# Designing a minibinder for an iron-sulfur cluster carrier protein

The target is a bacterial iron-sulfur cluster carrier protein: MIRFERGRGRDKQYLDEKLKYSALFSQRRPLLDVKHIIAVASGKGGVGKSTTAVNLALALQKDGFLVGILDADIYGPSLPKLMGIDARPVIENKKIQPLMKYGLKLMSMGFLVDEGIPIVWRGPMVMSAVKQMLLDVLWSPLDILVVDMPPGTGDAQLTLSQQVPLSGSVIVSTPQDIALVDALRGIEMFKKVGIPTLGIIENMSYFIAPDTGKRYYVFGRGPLRQEANKRNVLFLGEIPLDPLICSTSDQGCPIVLEEPDGPSAILYSDIAKVLIKSLFLSKP

The starting binder, our first template: MITNEELEKIFDLVEELYQKGKITDKKASRLVAAIINLKAINLDRENGYEVPDEITKEIMEFIKKLLE

Here is the predicted structure of the unmutated complex.
Amino acid sequence: MIRFERGRGRDKQYLDEKLKYSALFSQRRPLLDVKHIIAVASGKGGVGKSTTAVNLALALQKDGFLVGILDADIYGPSLPKLMGIDARPVIENKKIQPLMKYGLKLMSMGFLVDEGIPIVWRGPMVMSAVKQMLLDVLWSPLDILVVDMPPGTGDAQLTLSQQVPLSGSVIVSTPQDIALVDALRGIEMFKKVGIPTLGIIENMSYFIAPDTGKRYYVFGRGPLRQEANKRNVLFLGEIPLDPLICSTSDQGCPIVLEEPDGPSAILYSDIAKVLIKSLFLSKP
Amino acid sequence: MITNEELEKIFDLVEELYQKGKITDKKASRLVAAIINLKAINLDRENGYEVPDEITKEIMEFIKKLLE
Repeated sequence: MIRFERGRGRDKQYLDEKLKYSALFSQRRPLLDVKHIIAVASGKGGVGKSTTAVNLALALQKDGFLVGILDADIYGPSLPKLMGIDARPVIENKKIQPLMKYGLKLMSMGFLVDEGIPIVWRGPMVMSAVKQMLLDVLWSPLDILVVDMPPGTGDAQLTLSQQVPLSGSVIVSTPQDIALVDALRGIEMFKKVGIPTLGIIENMSYFIAPDTGKRYYVFGRGPLRQEANKRNVLFLGEIPLDPLICSTSDQGCPIVLEEPDGPSAILYSDIAKVLIKSLFLSKP
Repeated sequence: MITNEELEKIFDLVEELYQKGKITDKKASRLVAAIINLKAINLDRENGYEVPDEITKEIMEFIKKLLE
């Protein structure tokens, strides 16, 4: 049975919602063997969302969880490069087997793009492709499936949030004012569909000079922490603008693996522990 | 126009050819991608979105050419 927790108690409306979700996935049962699906989202591109999603997935896996990641950005897929993947999925037992690397189950929507296939997916039609990848790929068993969302807060993101039983969302932003506005819009979108925002991450928050260790707030100090607090959304932390995060991703071995005791990897690990607590240990 | 039941039959054929070594990893993955695209189109139409029939025909021709 697909888990989707909307309300308290066992009134008729709560039961009707549970039955609706059960009927939607009753034939496949892939989400019954996936304990939590979380979205990693941003209001705009260029905020480092995909790199954050990958390093969080790896940090969660390093804490002993069965973790998968779906790259849902069909036109700008990042996962193959970030993870150093040049393999193709295997077909077995009438299912697509996800790729395996570094202990993660992996799939990218970029797999669906082919120069011989004339599809141009726009808006909510991307959602149907994401849903098919959830149904036709053997994700189970998983503790956590991380969905690296396409950027934005439009109809596609809303539709996906309504049709996939998300346990929560993580929003990635930067100190820049325009990224903040779009991040806050993302919070409201998830709230509108009843998906809890597990927290917000401010990426590229500061630079650490390699020779002095001194911290510089190159983009200034934005109000993201204050705005999250006003909305009762947890501020999960700041991730620096760190050249090692970029260079390790370019090499296909993300920083959580390459520098596990480094300061940036520790920050991802700390965020992962908060997410684990929210997903597995929290009580209403 | 192609049903999900017909697409499952094509998927079974692709799996059989792949397991027997008759098609490469790359060709199998391209065929699977095409099948998933068609299933997604069927779901879009079911949800009331318009997808031109020509797109379905073009993807089917792509599948046929890869299986030749």

Every structure and binding effect described here is a computational prediction rather than a measurement.

## 1. L43Y

Q: Binder L43, in helix 2, rests against target S128 and K131. Is L43Y harmful or helpful to the complex?

A: Harmful, in the prediction, so the template stands. Tyrosine keeps both contacts and reaches target Q163, but binder I36 loses target M133. The larger ring may disturb nearby packing.

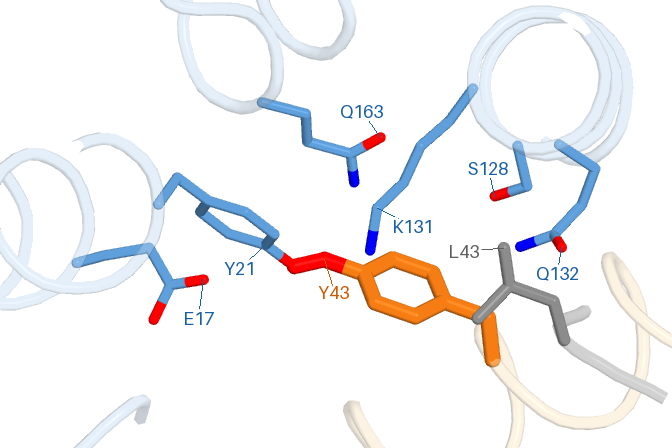
L43Y near target S128, K131 and Q163, with the old side chain gray, the new one orange and target residues blue. These views use one predicted model apiece and draw its polar contacts as dashes; some don't hold up in repeat predictions, and the text doesn't count them.

## 2. I55V

Q: Binder I55, in helix 3, touches target I119. With I55V, would the binder hold on more firmly?

A: No, the predicted hold is about the same, and I55 stays. The shorter valine makes no steady target contact, suggesting that this one contributes little.

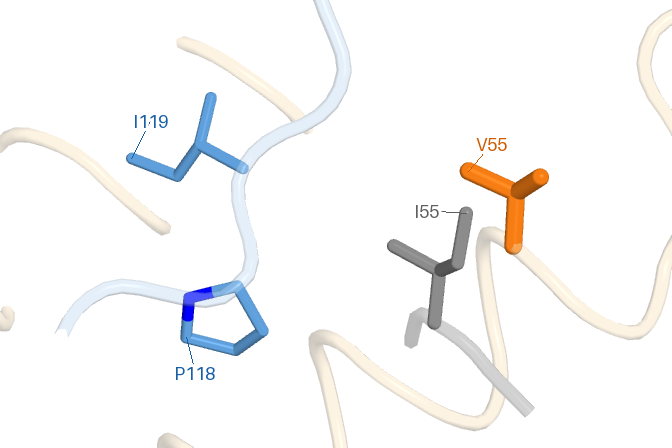
I55V near target P118 and I119.

## 3. E8Q

Q: Binder E8, in helix 1, lies near target D136, also negatively charged. Does E8Q rate as positive, negative or null for affinity?

A: Positive, as predicted here, and E8Q joins the template. Glutamine hydrogen-bonds to the backbone of target K94. Both that bond and relief from charge repulsion may help.

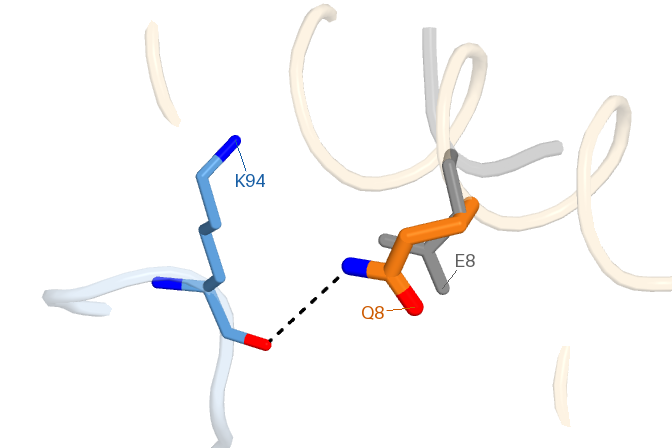
E8Q near target K94.

## 4. F62S

Q: Binder F62, in helix 3, lies against target I117 and P118. Is F62S harmful or helpful?

A: Neither, by the prediction, and F62 stays. Serine has no lasting target contact, while binder K26 gains a salt bridge to target D114. Either the ring matters little or the bridge compensates.

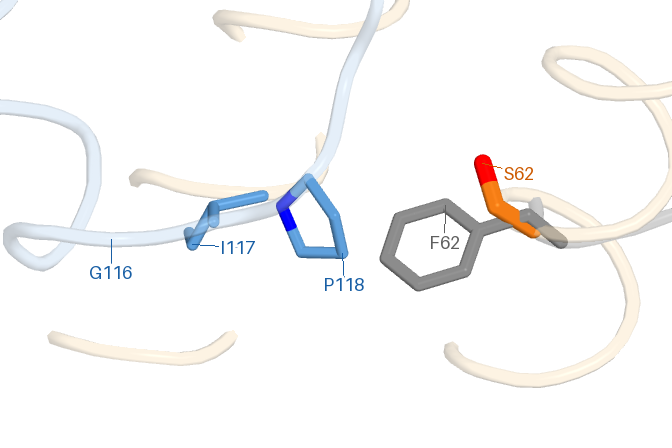
F62S near target G116, I117 and P118.

## 5. A28L

Q: Binder A28, in helix 2, only grazes target I91. Say we introduce A28L: gain, loss or no real change in binding?

A: A predicted loss, so A28 remains. Leucine reaches target V90 and I91, but binder Y18 loses its contact with I91. The extra bulk may crowd a neighbor.

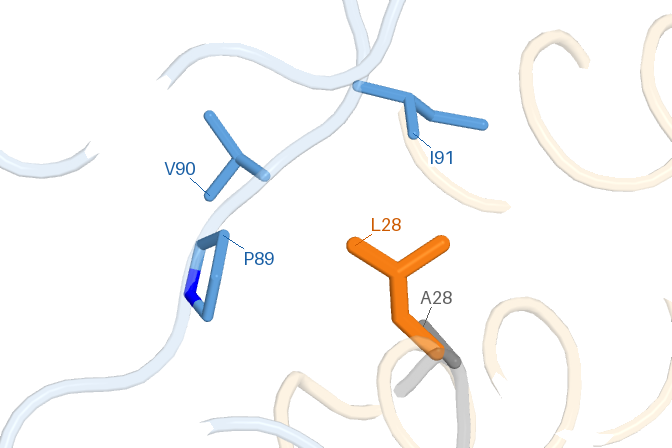
A28L near target P89, V90 and I91.

## 6. V32I

Q: Binder V32, in helix 2, nestles against target I91 and I96. Does V32I harm or help the complex?

A: It is predicted to harm it, and valine stays. Isoleucine touches the same residues, so the contacts do not explain the result.

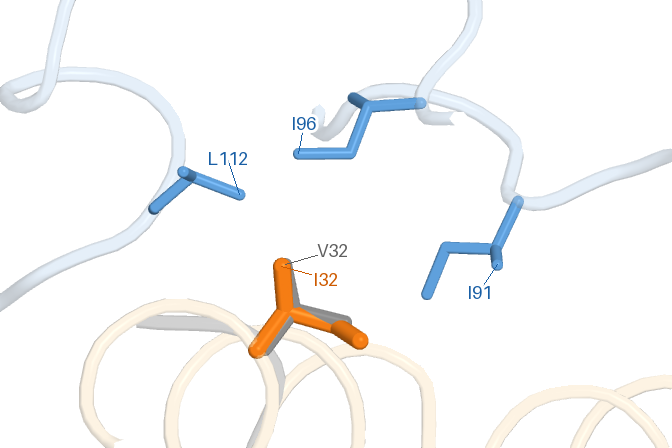
V32I near target I91, I96 and L112.

## 7. E15N

Q: Binder E15, in helix 1, touches target I91, E92 and N93 and hydrogen-bonds to the backbone of N93 and K94. Would E15N give a firmer hold?

A: No, the predicted hold is far weaker, and E15 stays. Asparagine retains only the I91 contact. It is probably too short to make glutamate's backbone bonds, and it also lacks the charge.

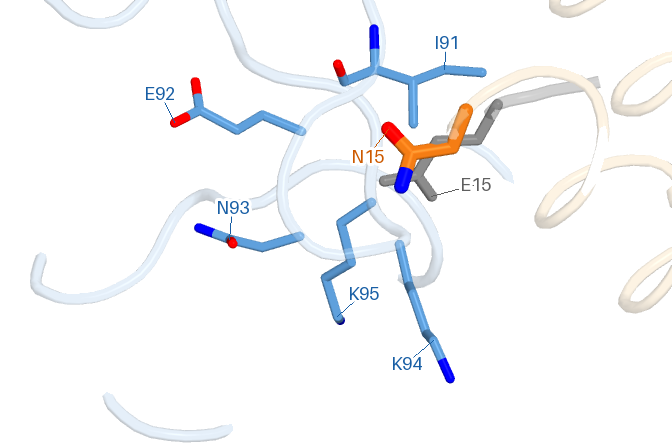
E15N beside target residues I91 through K95.

## 8. E58Q

Q: Binder E58, in helix 3, has no steady target contact in the template. Is E58Q positive, negative or null for affinity?

A: Positive, as computed, and E58Q enters the template. Glutamine meets target P118 and the pose shifts, bringing binder V32 and A33 against target F111. A neutral side chain may suit the nonpolar proline better, though the gain could also come from the shift.

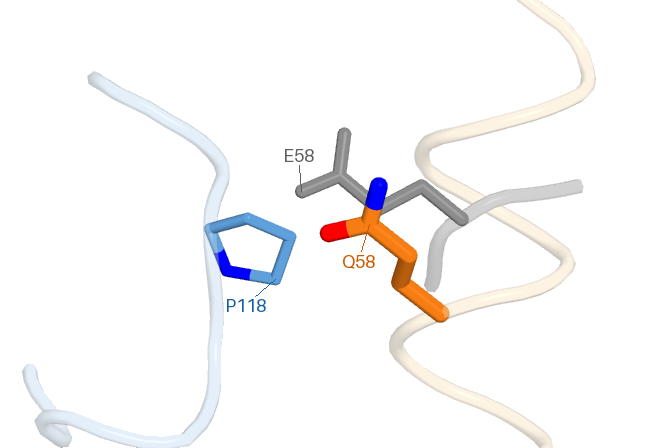
E58Q near target P118.

## 9. N37K

Q: Binder N37, in helix 2, touches target I117 and W121, and hydrogen-bonds to W121 and the L112 backbone. Is N37K harmful or helpful?

A: Very harmful, the prediction suggests, so N37 stays. Lysine still touches I117 and W121 but loses the hydrogen bonds. It probably leaves an unpaired charge in largely hydrophobic surroundings.

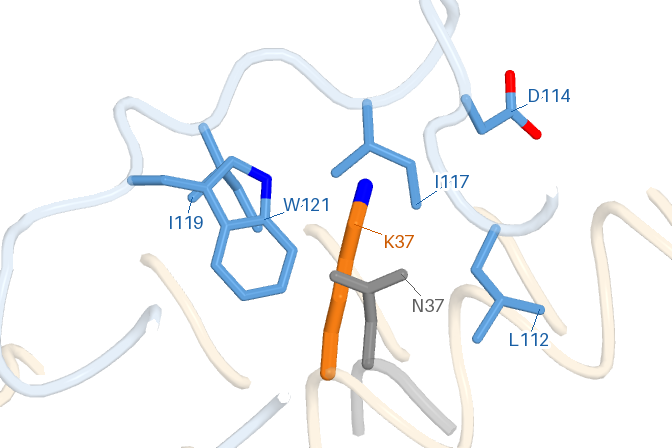
N37K near target L112, I117 and W121.

## 10. F11Y

Q: Binder F11, in helix 1, sits against target I91, K94, K95 and I96. Suppose we make F11Y: gain, loss or no real change?

A: A large predicted loss, and F11 remains. Tyrosine keeps those contacts and adds hydrogen bonds to the K95 and I96 backbone, while binder Q8 loses its bond to target K94. Accommodating the hydroxyl may cost more than the new bonds repay.

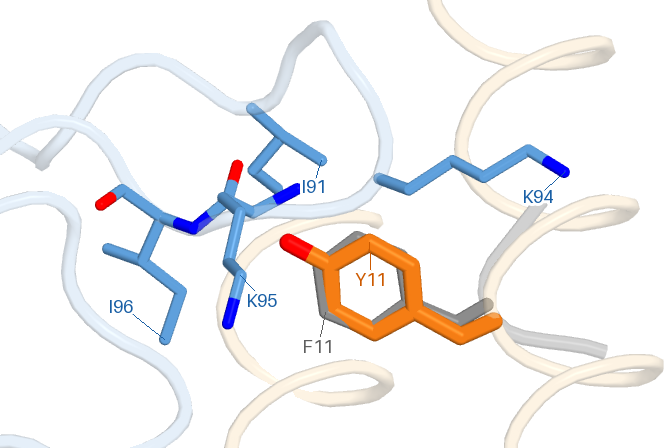
F11Y near target I91, K94, K95 and I96.

## 11. D44A

Q: Binder D44, in helix 2, touches target M125 and hydrogen-bonds to S128. Is D44A harmful or helpful to the complex?

A: Helpful, as modelled, and D44A joins the template. Alanine keeps the M125 contact, and binder N47 takes over the bond to S128. Removing a charge beside hydrophobic methionine probably makes this patch easier to bury.

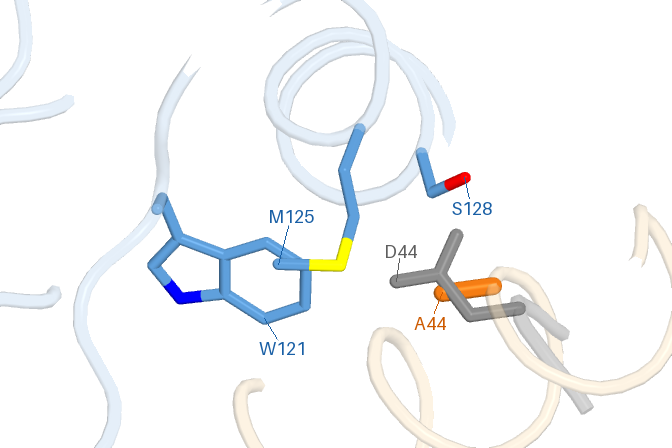
D44A near target W121, M125 and S128.

## 12. D12A

Q: Binder D12, in helix 1, forms a salt bridge with target K94. Would the binder grip more firmly with D12A?

A: No, it is expected to grip far less firmly, so D12 stays. Alanine has no steady partner, and binder Q19 loses its bond to the target I91 backbone. The charge pair may anchor helix 1 to this loop.

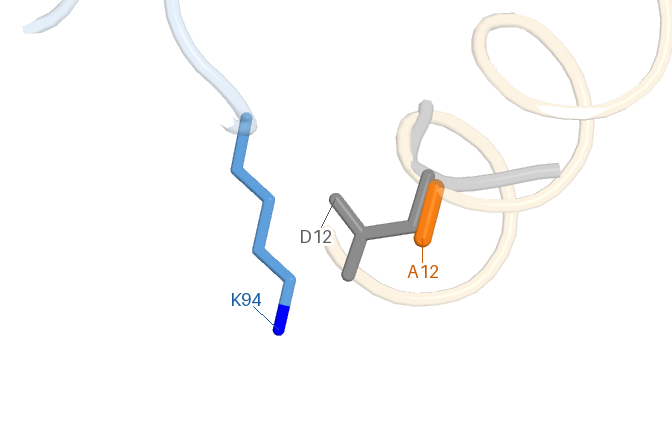
D12A near target K94.

## 13. A40K

Q: Binder A40, in helix 2, contacts target W121, A129 and Q132. Does A40K rate as positive, negative or null for affinity?

A: Strongly negative in the prediction, leaving the template unchanged. The variant cannot be placed reliably on the target, so its contacts are unknown. Lysine's length or charge may be responsible.

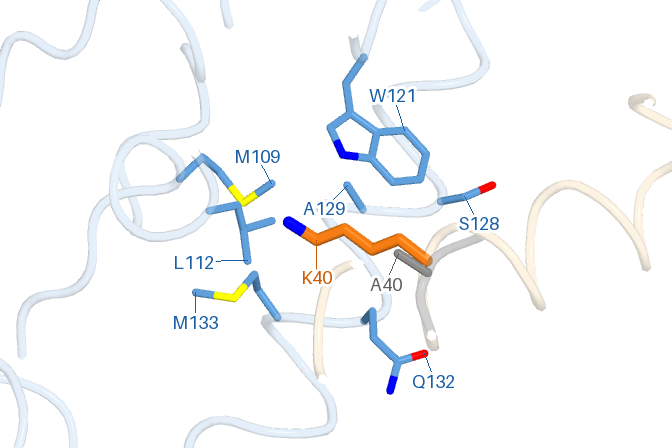
A40K laid onto the template's pose, near target W121, A129 and Q132.

## 14. A40Q

Q: At the same binder alanine, facing target W121, A129 and Q132, is A40Q harmful or helpful?

A: Very harmful, as computed, and alanine stays. Again no dependable pose emerges. Glutamine is neutral, so size looks a likelier problem than charge alone.

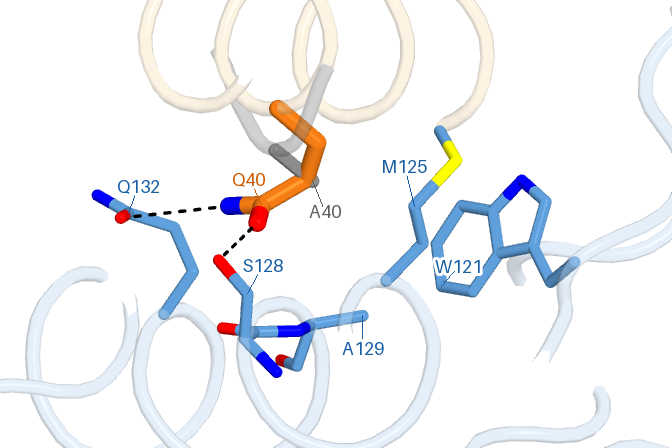
A40Q near target W121, A129 and Q132.

## 15. Q58I

Q: Binder Q58, in helix 3, rests on target P118. Say we build in Q58I: gain, loss or no real change in binding?

A: No real change is predicted, and Q58 stays. Isoleucine also touches P118, which fits the idea that shedding glutamate's charge matters more than having an amide.

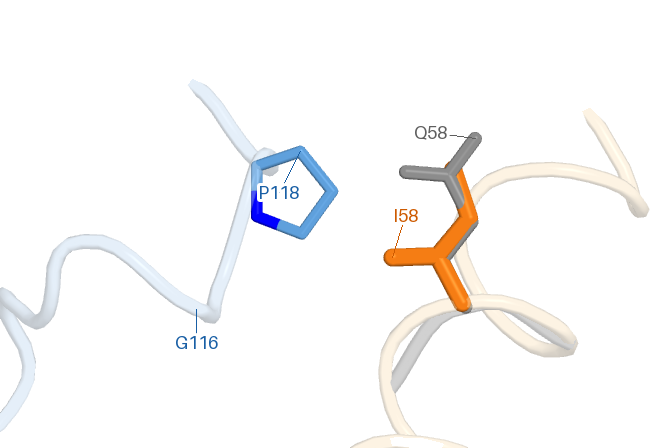
Q58I near target G116 and P118.

## 16. A40H

Q: Binder A40 still sits against target W121, A129 and Q132. Does A40H harm or help the complex?

A: It is predicted to do great harm and is not kept. This variant has no trustworthy pose either. Histidine, like lysine and glutamine, probably needs more room than the site offers.

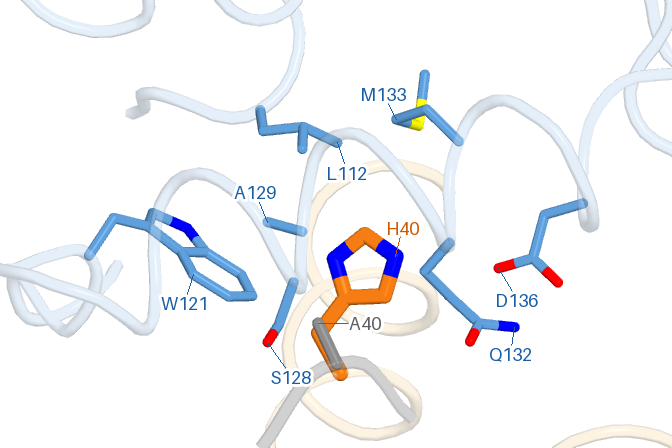
A40H near target W121, A129 and Q132.

## What this target wants

The best design carries the substitutions E8Q, D44A and E58Q. Its modelled interface is confident, and it is predicted to be far better than the starting binder.

Final sequence: MITNEELQKIFDLVEELYQKGKITDKKASRLVAAIINLKAINLARENGYEVPDEITKQIMEFIKKLLE

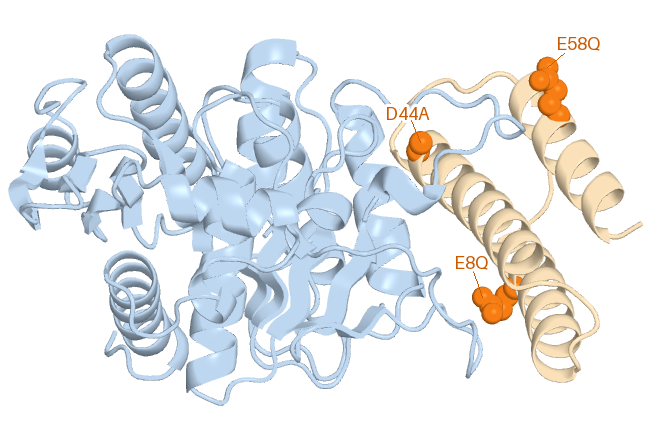
The whole final complex, with the target pale blue, the binder pale orange and the substituted side chains as orange spheres.

In binder helix 1, the predictions favor three anchors along the target loop from I91 to I96: phenylalanine at 11 for hydrophobic packing, aspartate at 12 for the salt bridge to K94, and glutamate at 15 to reach the backbone. In helix 2, they favor valine at 32, a hydrogen-bonding asparagine at 37 and a small alanine at 40.

They also prefer neutral residues to acids at binder positions 8, 44 and 58, near target D136, M125 and P118 respectively. Helix 3 appears more forgiving, tolerating smaller side chains at 55 and 62.

The predictions argue against extra bulk at binder positions 28, 32, 43 and especially 40, a hydroxyl on the ring at 11, and giving up the polar interactions at 12, 15 or 37.